A protein surface that mixes acidic and nonpolar side chains poses a chemical problem: a binder must cover the nonpolar groups without stripping water from charges it cannot pair. Our target, a bacterial protein of the plasmid pRiA4b ORF-3 family, presents such a surface across helices and loops, and our binder is a nanobody. All complexes here are computed models, and all binding outcomes are predictions rather than measurements.

Target sequence: MSSNLIYQFRITLEDIEPLIWRQIQVPSNYSFWDLHVAIQDSMGWLDCHLHEFKIWKADDEKAFRIGFPDPDGFFEVAAGWEVPISDYFTESGSTVRYSYDFGDSWDHNVILEEILTKDPDLKYPRCIAGERACPPEDCGGVPGYYELLTALKSPRSKKGQLSIEWLKGHVKNYHPYKSEHFDPAKVEFWDPAERLRIALGE

Starting nanobody: QVQLVETGGGLVQAGGSLRLSCATSGFSFIFSIGGWYRQAPGKERELVASITTYGVTNYADSVKGRFTISRDNAKNTISLEMNSLKPDDTAVYYCNIETGDYGREDNWGQGTQVTVSS

Residues are numbered sequentially along each chain, not by an antibody scheme. Changes are always in the binder, and each variant is built on and compared with the reference, the best design so far.

Assuming the binder acquires p.Val56Met/p.Thr99Arg/p.Asp101Tyr/p.Tyr102Asn, the complex is predicted to be more stable. The pose shifts. In CDR3, Asp101 had bonded to target His49 and Leu50; Tyr101 instead lies against target Cys139, Glu147, Leu148 and Trp166, hydrogen-bonding to Ser163 and, through its backbone, to Asp138. A ring with a hydroxyl plausibly suits this mixed patch. Binder Asn102 bonds to target Glu147 and Lys159, while Arg99 only grazes the surface. In CDR2, Met56 extends valine's contact with target Val171 to Leu46 and Lys172. The four changes share the credit, and this variant becomes the reference.

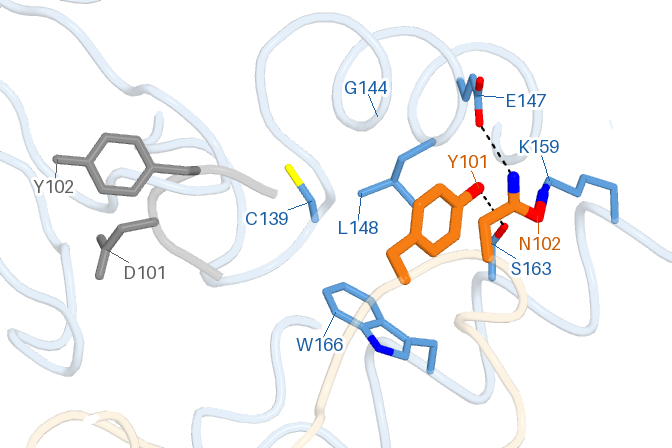
p.Asp101Tyr/p.Tyr102Asn near target Glu147, Leu148 and Trp166, with the old binder laid onto the new pose (old side chains gray, new orange, target residues blue). Only one of the repeated predictions is pictured each time, with dashes for its possible hydrogen bonds; the discussion ignores those that don't recur across predictions.

At first look, p.Phe31Trp/p.Ile33Gln/p.Ser50Arg/p.Asn102Lys seems to hurt predicted binding badly. No reliable arrangement emerges. In the reference, CDR1's Phe31 rests on target Cys48, His49, Leu50 and Phe68, while binder Ile33 and Ser50 touch target Val171. Larger or more polar replacements may fit poorly there.

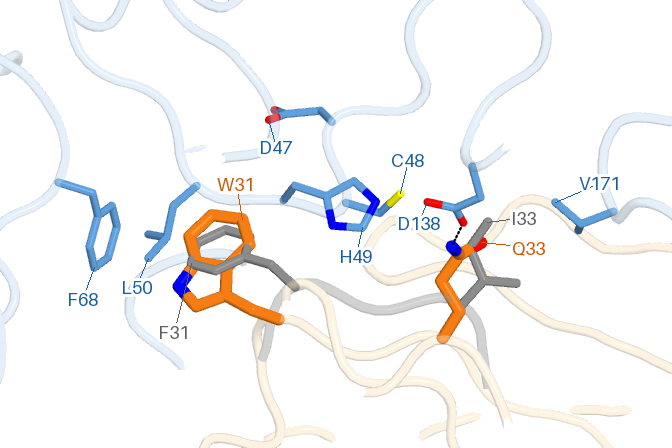
p.Phe31Trp/p.Ile33Gln near target Cys48, Phe68 and Val171.

Placed in the reference, p.Phe31Gln/p.Ile33Trp shifts predicted binding very unfavorably. Again the pose is uncertain. Glutamine is a polar substitute for the ring at 31, and tryptophan may crowd the space Ile33 fills between target Cys48 and Val171.

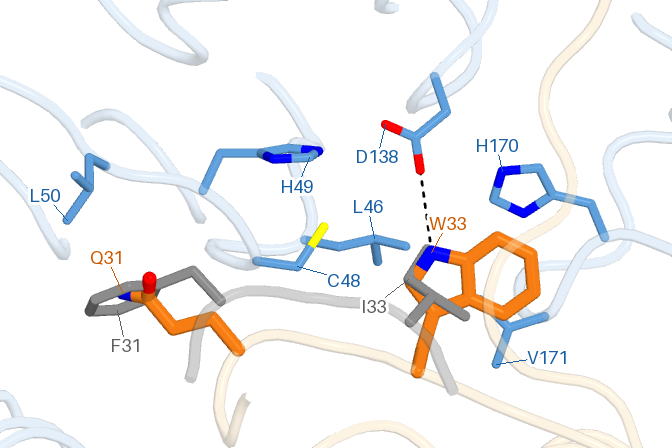
p.Phe31Gln/p.Ile33Trp near target Cys48, Leu50 and Val171.

According to the model, p.Phe27Lys/p.Ser32Met/p.Tyr54Glu/p.Asn58Gln probably impairs binding greatly. Without a dependable pose, the cause is open. One suspect is binder position 54, where tyrosine lies against target Asp47, Trp190, Arg195 and Ile198: glutamate would remove the ring and put an acid beside an acid.

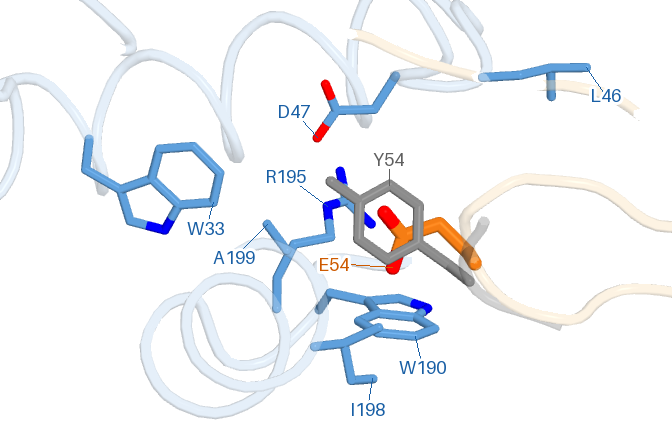
p.Tyr54Glu, laid onto the earlier pose, near target Asp47, Trp190 and Arg195.

The p.Ser32Leu/p.Ile33Leu/p.Ser50Phe/p.Tyr101Phe combination is expected to hurt binding severely. It too finds no convincing placement. Phe101 lacks the hydroxyl for bonding to target Ser163, but added bulk at binder positions 32 and 50, or the reshaped side chain at 33, could equally be responsible.

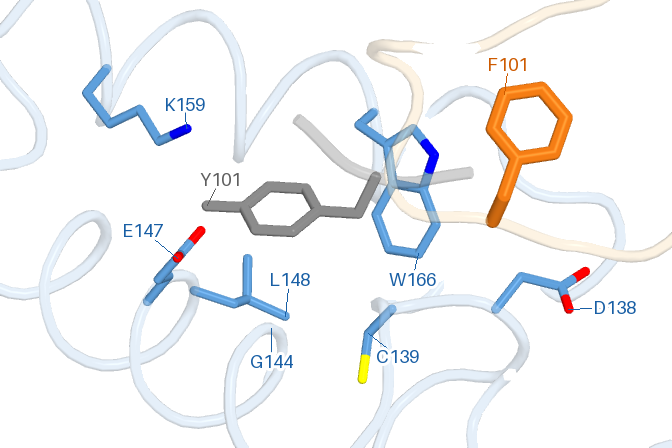
p.Tyr101Phe, laid onto the earlier pose, near target Cys139, Leu148 and Trp166.

If the binder takes on p.Phe27Asp/p.Tyr101Lys, the modeled complex is about as stable as before. The binder moves, position 27 loses the hold on target Leu50, Phe68, Asp70 and Pro71 that it has in the reference, and Lys101 merely brushes target Glu194. The contacts do not explain why these losses cost so little. The reference stands.

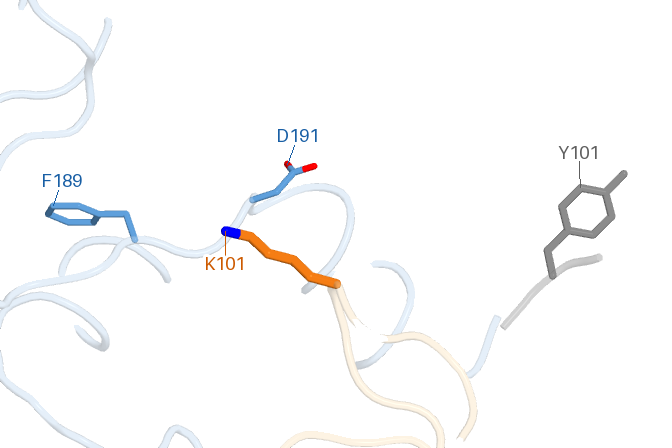
p.Tyr101Lys near target Phe189 and Asp191, with the old binder laid onto the new pose.

An initial reading of p.Phe27Lys/p.Phe31Trp/p.Ser32Tyr/p.Tyr101Asp suggests much weaker predicted binding. In a shifted pose, binder Trp31 keeps target His49 and Phe68 but loses Cys48 and Leu50. Tyr32 lacks serine's backbone bond to target Cys48, Lys27 makes no lasting contact, and Asp101 moves to target Leu50. Both CDR1 and CDR3 seem to lose their seating.

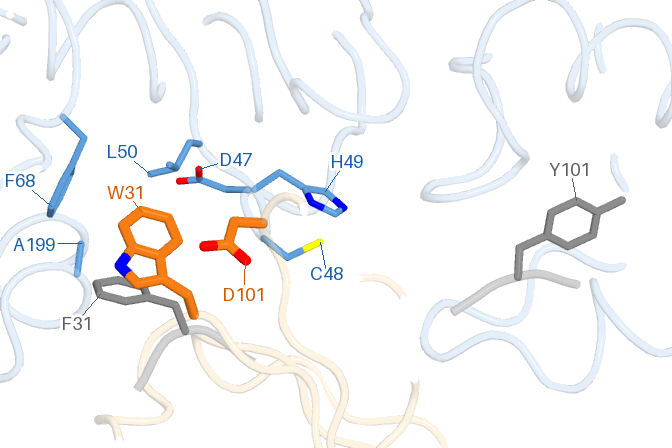
p.Phe31Trp/p.Tyr101Asp near target His49, Leu50 and Phe68, with the old binder laid onto the new pose.

Introduced into the reference, p.Phe31Val/p.Ile51Val moves computed binding sharply downward. Binder position 51 only skims target Val171 either way, whereas Val31 retains just Cys48 of phenylalanine's partners, and binder Phe27 loses contacts too. Valine is the likelier culprit at 31, where being nonpolar apparently cannot replace the ring's reach.

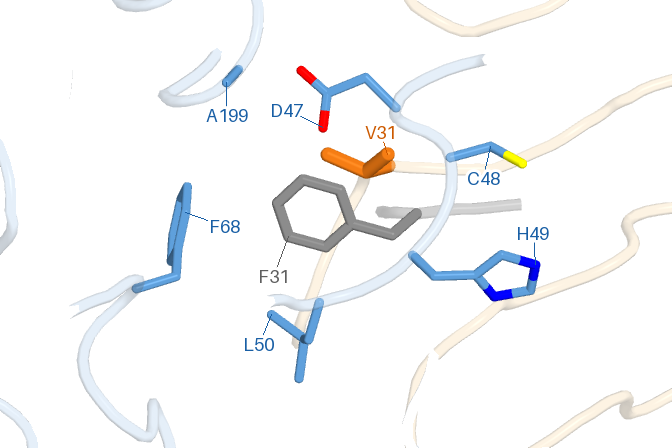
p.Phe31Val near target Cys48, His49, Leu50 and Phe68.

The model indicates that p.Phe27Leu/p.Tyr54Phe probably improves binding. Binder Phe54 gives up tyrosine's hydrogen bond to target Asp47 but still packs against Asp47, Trp190, Arg195 and Ile198, suggesting that the ring matters more than the hydroxyl. Leu27 makes no lasting contact, while binder Phe31 now also touches target Asp47. Neither change is isolated; both carry forward as the new reference.

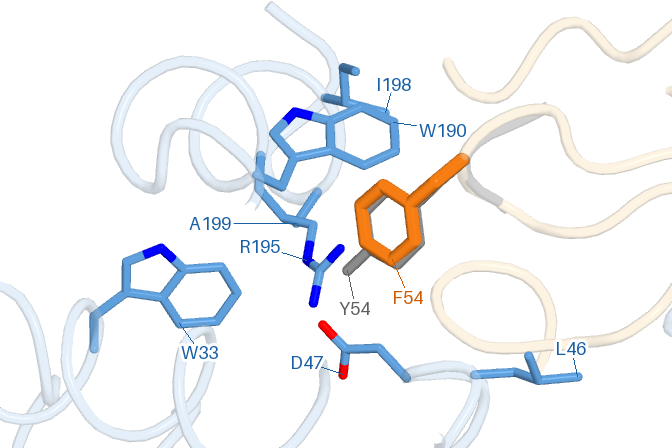
p.Tyr54Phe near target Asp47, Trp190, Arg195 and Ile198.

The p.Gly55His/p.Tyr101Asp pair hurts predicted binding. Binder position 55 stays clear of the target. Asp101 loses tyrosine's contacts as the pose shifts, and binder Arg99 and Gly100 lose their packing and backbone bond, respectively, with target Trp166. A short acid is presumably ill suited to a patch containing target Asp138 and Glu147.

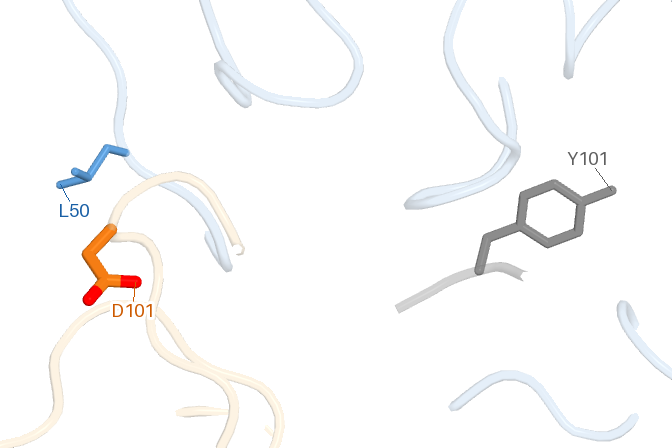
p.Tyr101Asp near target Leu50, with the old binder laid onto the new pose.

With p.Leu27Phe/p.Gly55His, the complex is expected to be less stable. Binder Phe27 regains target Leu50 and Asp70, and His55 grazes target Ile198. However, binder Arg99 stops packing on target Trp166, and binder Arg104 loses its salt bridge to target Glu147. The gains in CDR1 seem not to repay the losses in CDR3.

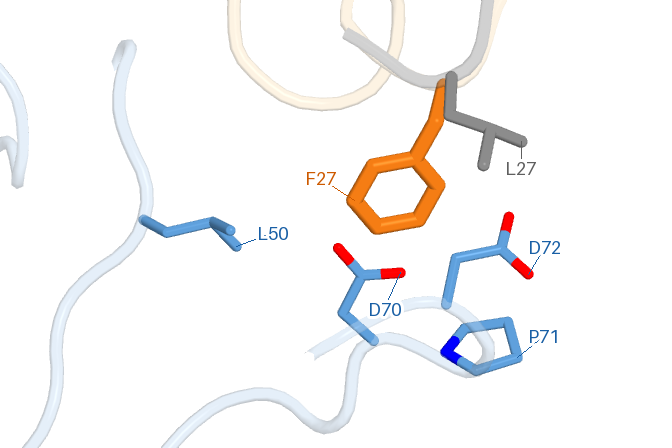
p.Leu27Phe near target Leu50, Asp70 and Pro71.

On first assessment, p.Phe54Tyr/p.Arg99Asn/p.Tyr101Asp/p.Asp106Asn appears to weaken modeled binding. Binder Tyr54 recovers its bond to target Asp47, and position 106 remains out of contact. Asn99 loses arginine's contacts with target Trp166 and Gly169, while Asp101 shifts to target Leu50. The displaced CDR3 probably outweighs the recovered bond.

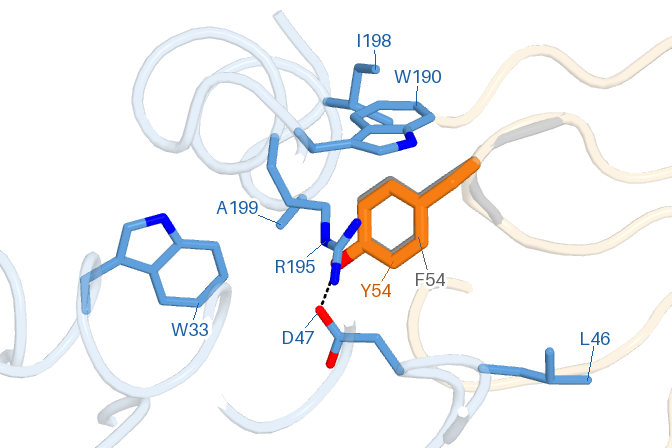
p.Phe54Tyr near target Asp47, Trp190 and Ile198.

Added to the reference, p.Asn58Tyr/p.Tyr101Gly/p.Asn102Lys/p.Arg104Lys shifts predicted binding far in the unfavorable direction. Binder Tyr58 touches target Gly169 and Val171 but lacks asparagine's bond to the target His170 backbone. Gly101 has no side chain to pack, and in the altered pose neither lysine keeps its predecessor's bond to target Glu147. Positive charge alone seems insufficient to hold that acid.

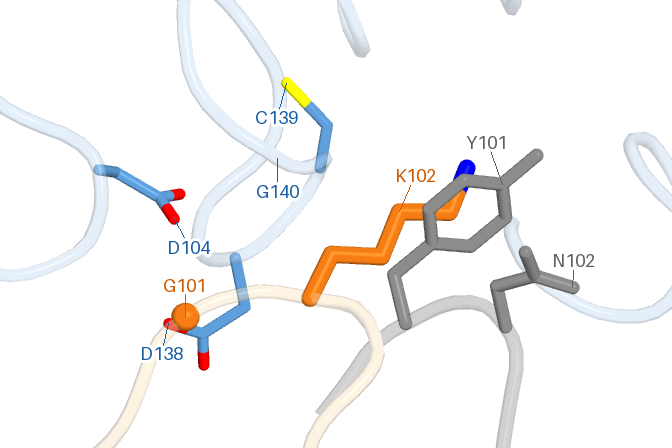
p.Tyr101Gly/p.Asn102Lys near target Asp104, Asp138 and Cys139, with the old binder laid onto the new pose.

In the calculation, p.Asn58Gln/p.Gly100Met probably impairs binding severely. No trustworthy pose results. Both original residues make hydrogen bonds, Asn58 to the target His170 backbone and Gly100 through its own backbone to target Trp166. A longer amide, or a side chain where there was none, could upset that geometry.

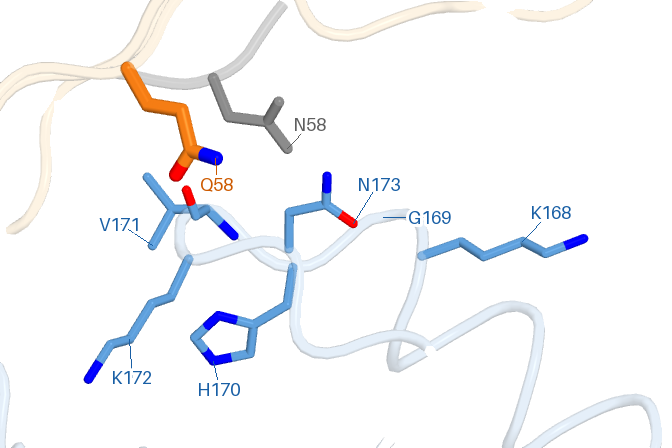
p.Asn58Gln near target His170, Val171 and Lys172.

The p.Leu27Phe/p.Ile33Leu pair is predicted to hurt binding greatly. Binder Phe27 finds no steady partner here. Leu33 keeps target Val171 but loses Cys48, and CDR3 loses contacts with target Trp166 and Glu147. Isoleucine's branching may matter, although it is not tested alone.

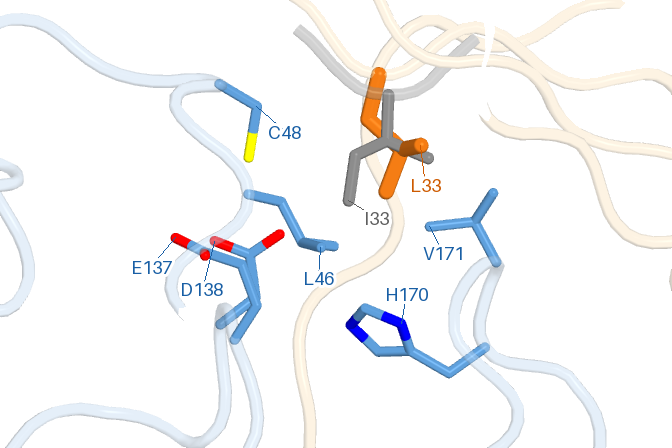
p.Ile33Leu near target Cys48 and Val171.

Should the binder acquire p.Arg99Asn/p.Tyr101His, the computed complex is less stable. Asn99 releases target Trp166, and His101 moves to target Leu50 and Asp70 as the pose changes. Binder Arg104 trades target Glu147 for target Asp101 and Asp104. These new salt bridges apparently do not make up for leaving the helical patch.

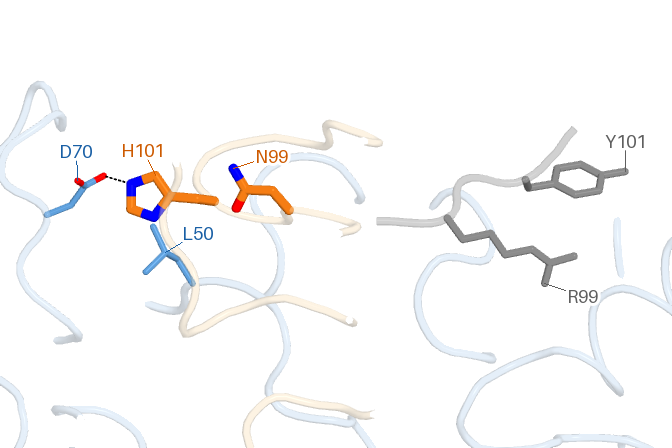
p.Arg99Asn/p.Tyr101His near target Leu50 and Asp70, with the old binder laid onto the new pose.

A brief look at p.Phe31Lys/p.Asn102His points to much poorer predicted binding. Binder Lys31 only skirts target His49 and Leu50, and His102 loses the bond to target Glu147. The pose shifts, drawing binder Thr52 and Met56 off target Val171. A flexible, charged chain probably cannot fill the ring's place at 31.

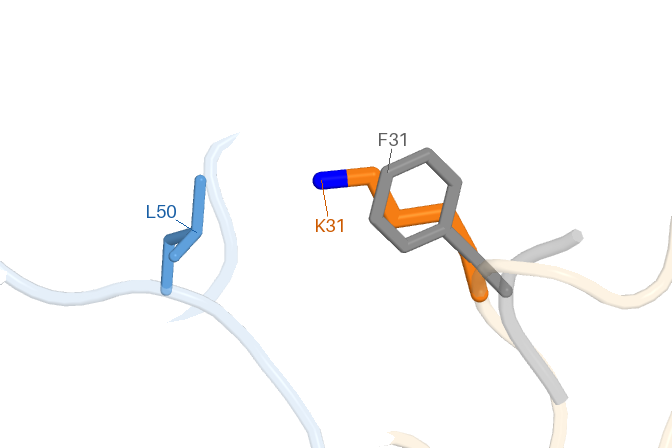
p.Phe31Lys near target Leu50, with the old binder laid onto the new pose.

The best design overall carries p.Phe27Leu/p.Tyr54Phe/p.Val56Met/p.Thr99Arg/p.Asp101Tyr/p.Tyr102Asn. It is predicted to bind far better than the starting nanobody, with moderate confidence in the modeled interface.

Final sequence: QVQLVETGGGLVQAGGSLRLSCATSGLSFIFSIGGWYRQAPGKERELVASITTFGMTNYADSVKGRFTISRDNAKNTISLEMNSLKPDDTAVYYCNIERGYNGREDNWGQGTQVTVSS

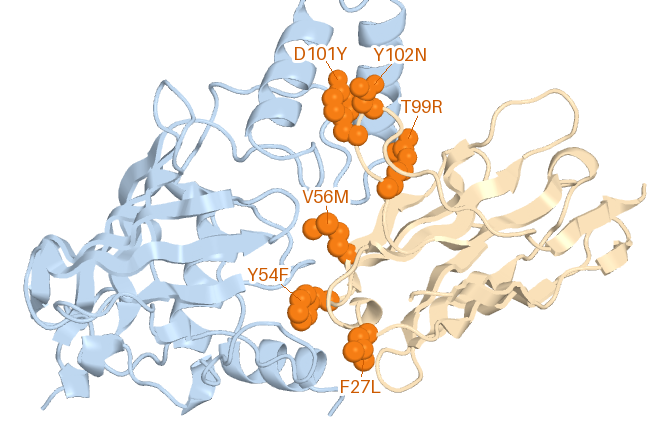
The whole final complex, with the target pale blue, the binder pale orange and side chains that differ from the start as orange spheres.

For this target, the predictions favor phenylalanine at binder position 31, against the target's Asp47 to Leu50 loop and Phe68; every variant replacing it fares far worse. They favor a ring at binder position 54 beside target Trp190 and Ile198, with no need for a hydroxyl. Around target Val171, they favor binder Ile33, a small Ser50, a long nonpolar Met56 and the short amide of Asn58. Position 27 need not touch the target.

In CDR3, the preferred arrangement sets binder Arg99 and Gly100 against target Trp166, Tyr101 on the patch around target Leu148 and Ser163, and Asn102 and Arg104 toward target Glu147. Tyrosine is not the only option at 101, since one lysine variant holds level in another pose. Binder Glu98 remains near target Asp138, a possible repulsion left untested.

The predictions disfavor acids at binder positions 54 and 101, replacements at 31 and 33, and added bulk at 32, 50, 58 and 100. Because every variant combines changes, each preference is an inference rather than an isolated effect.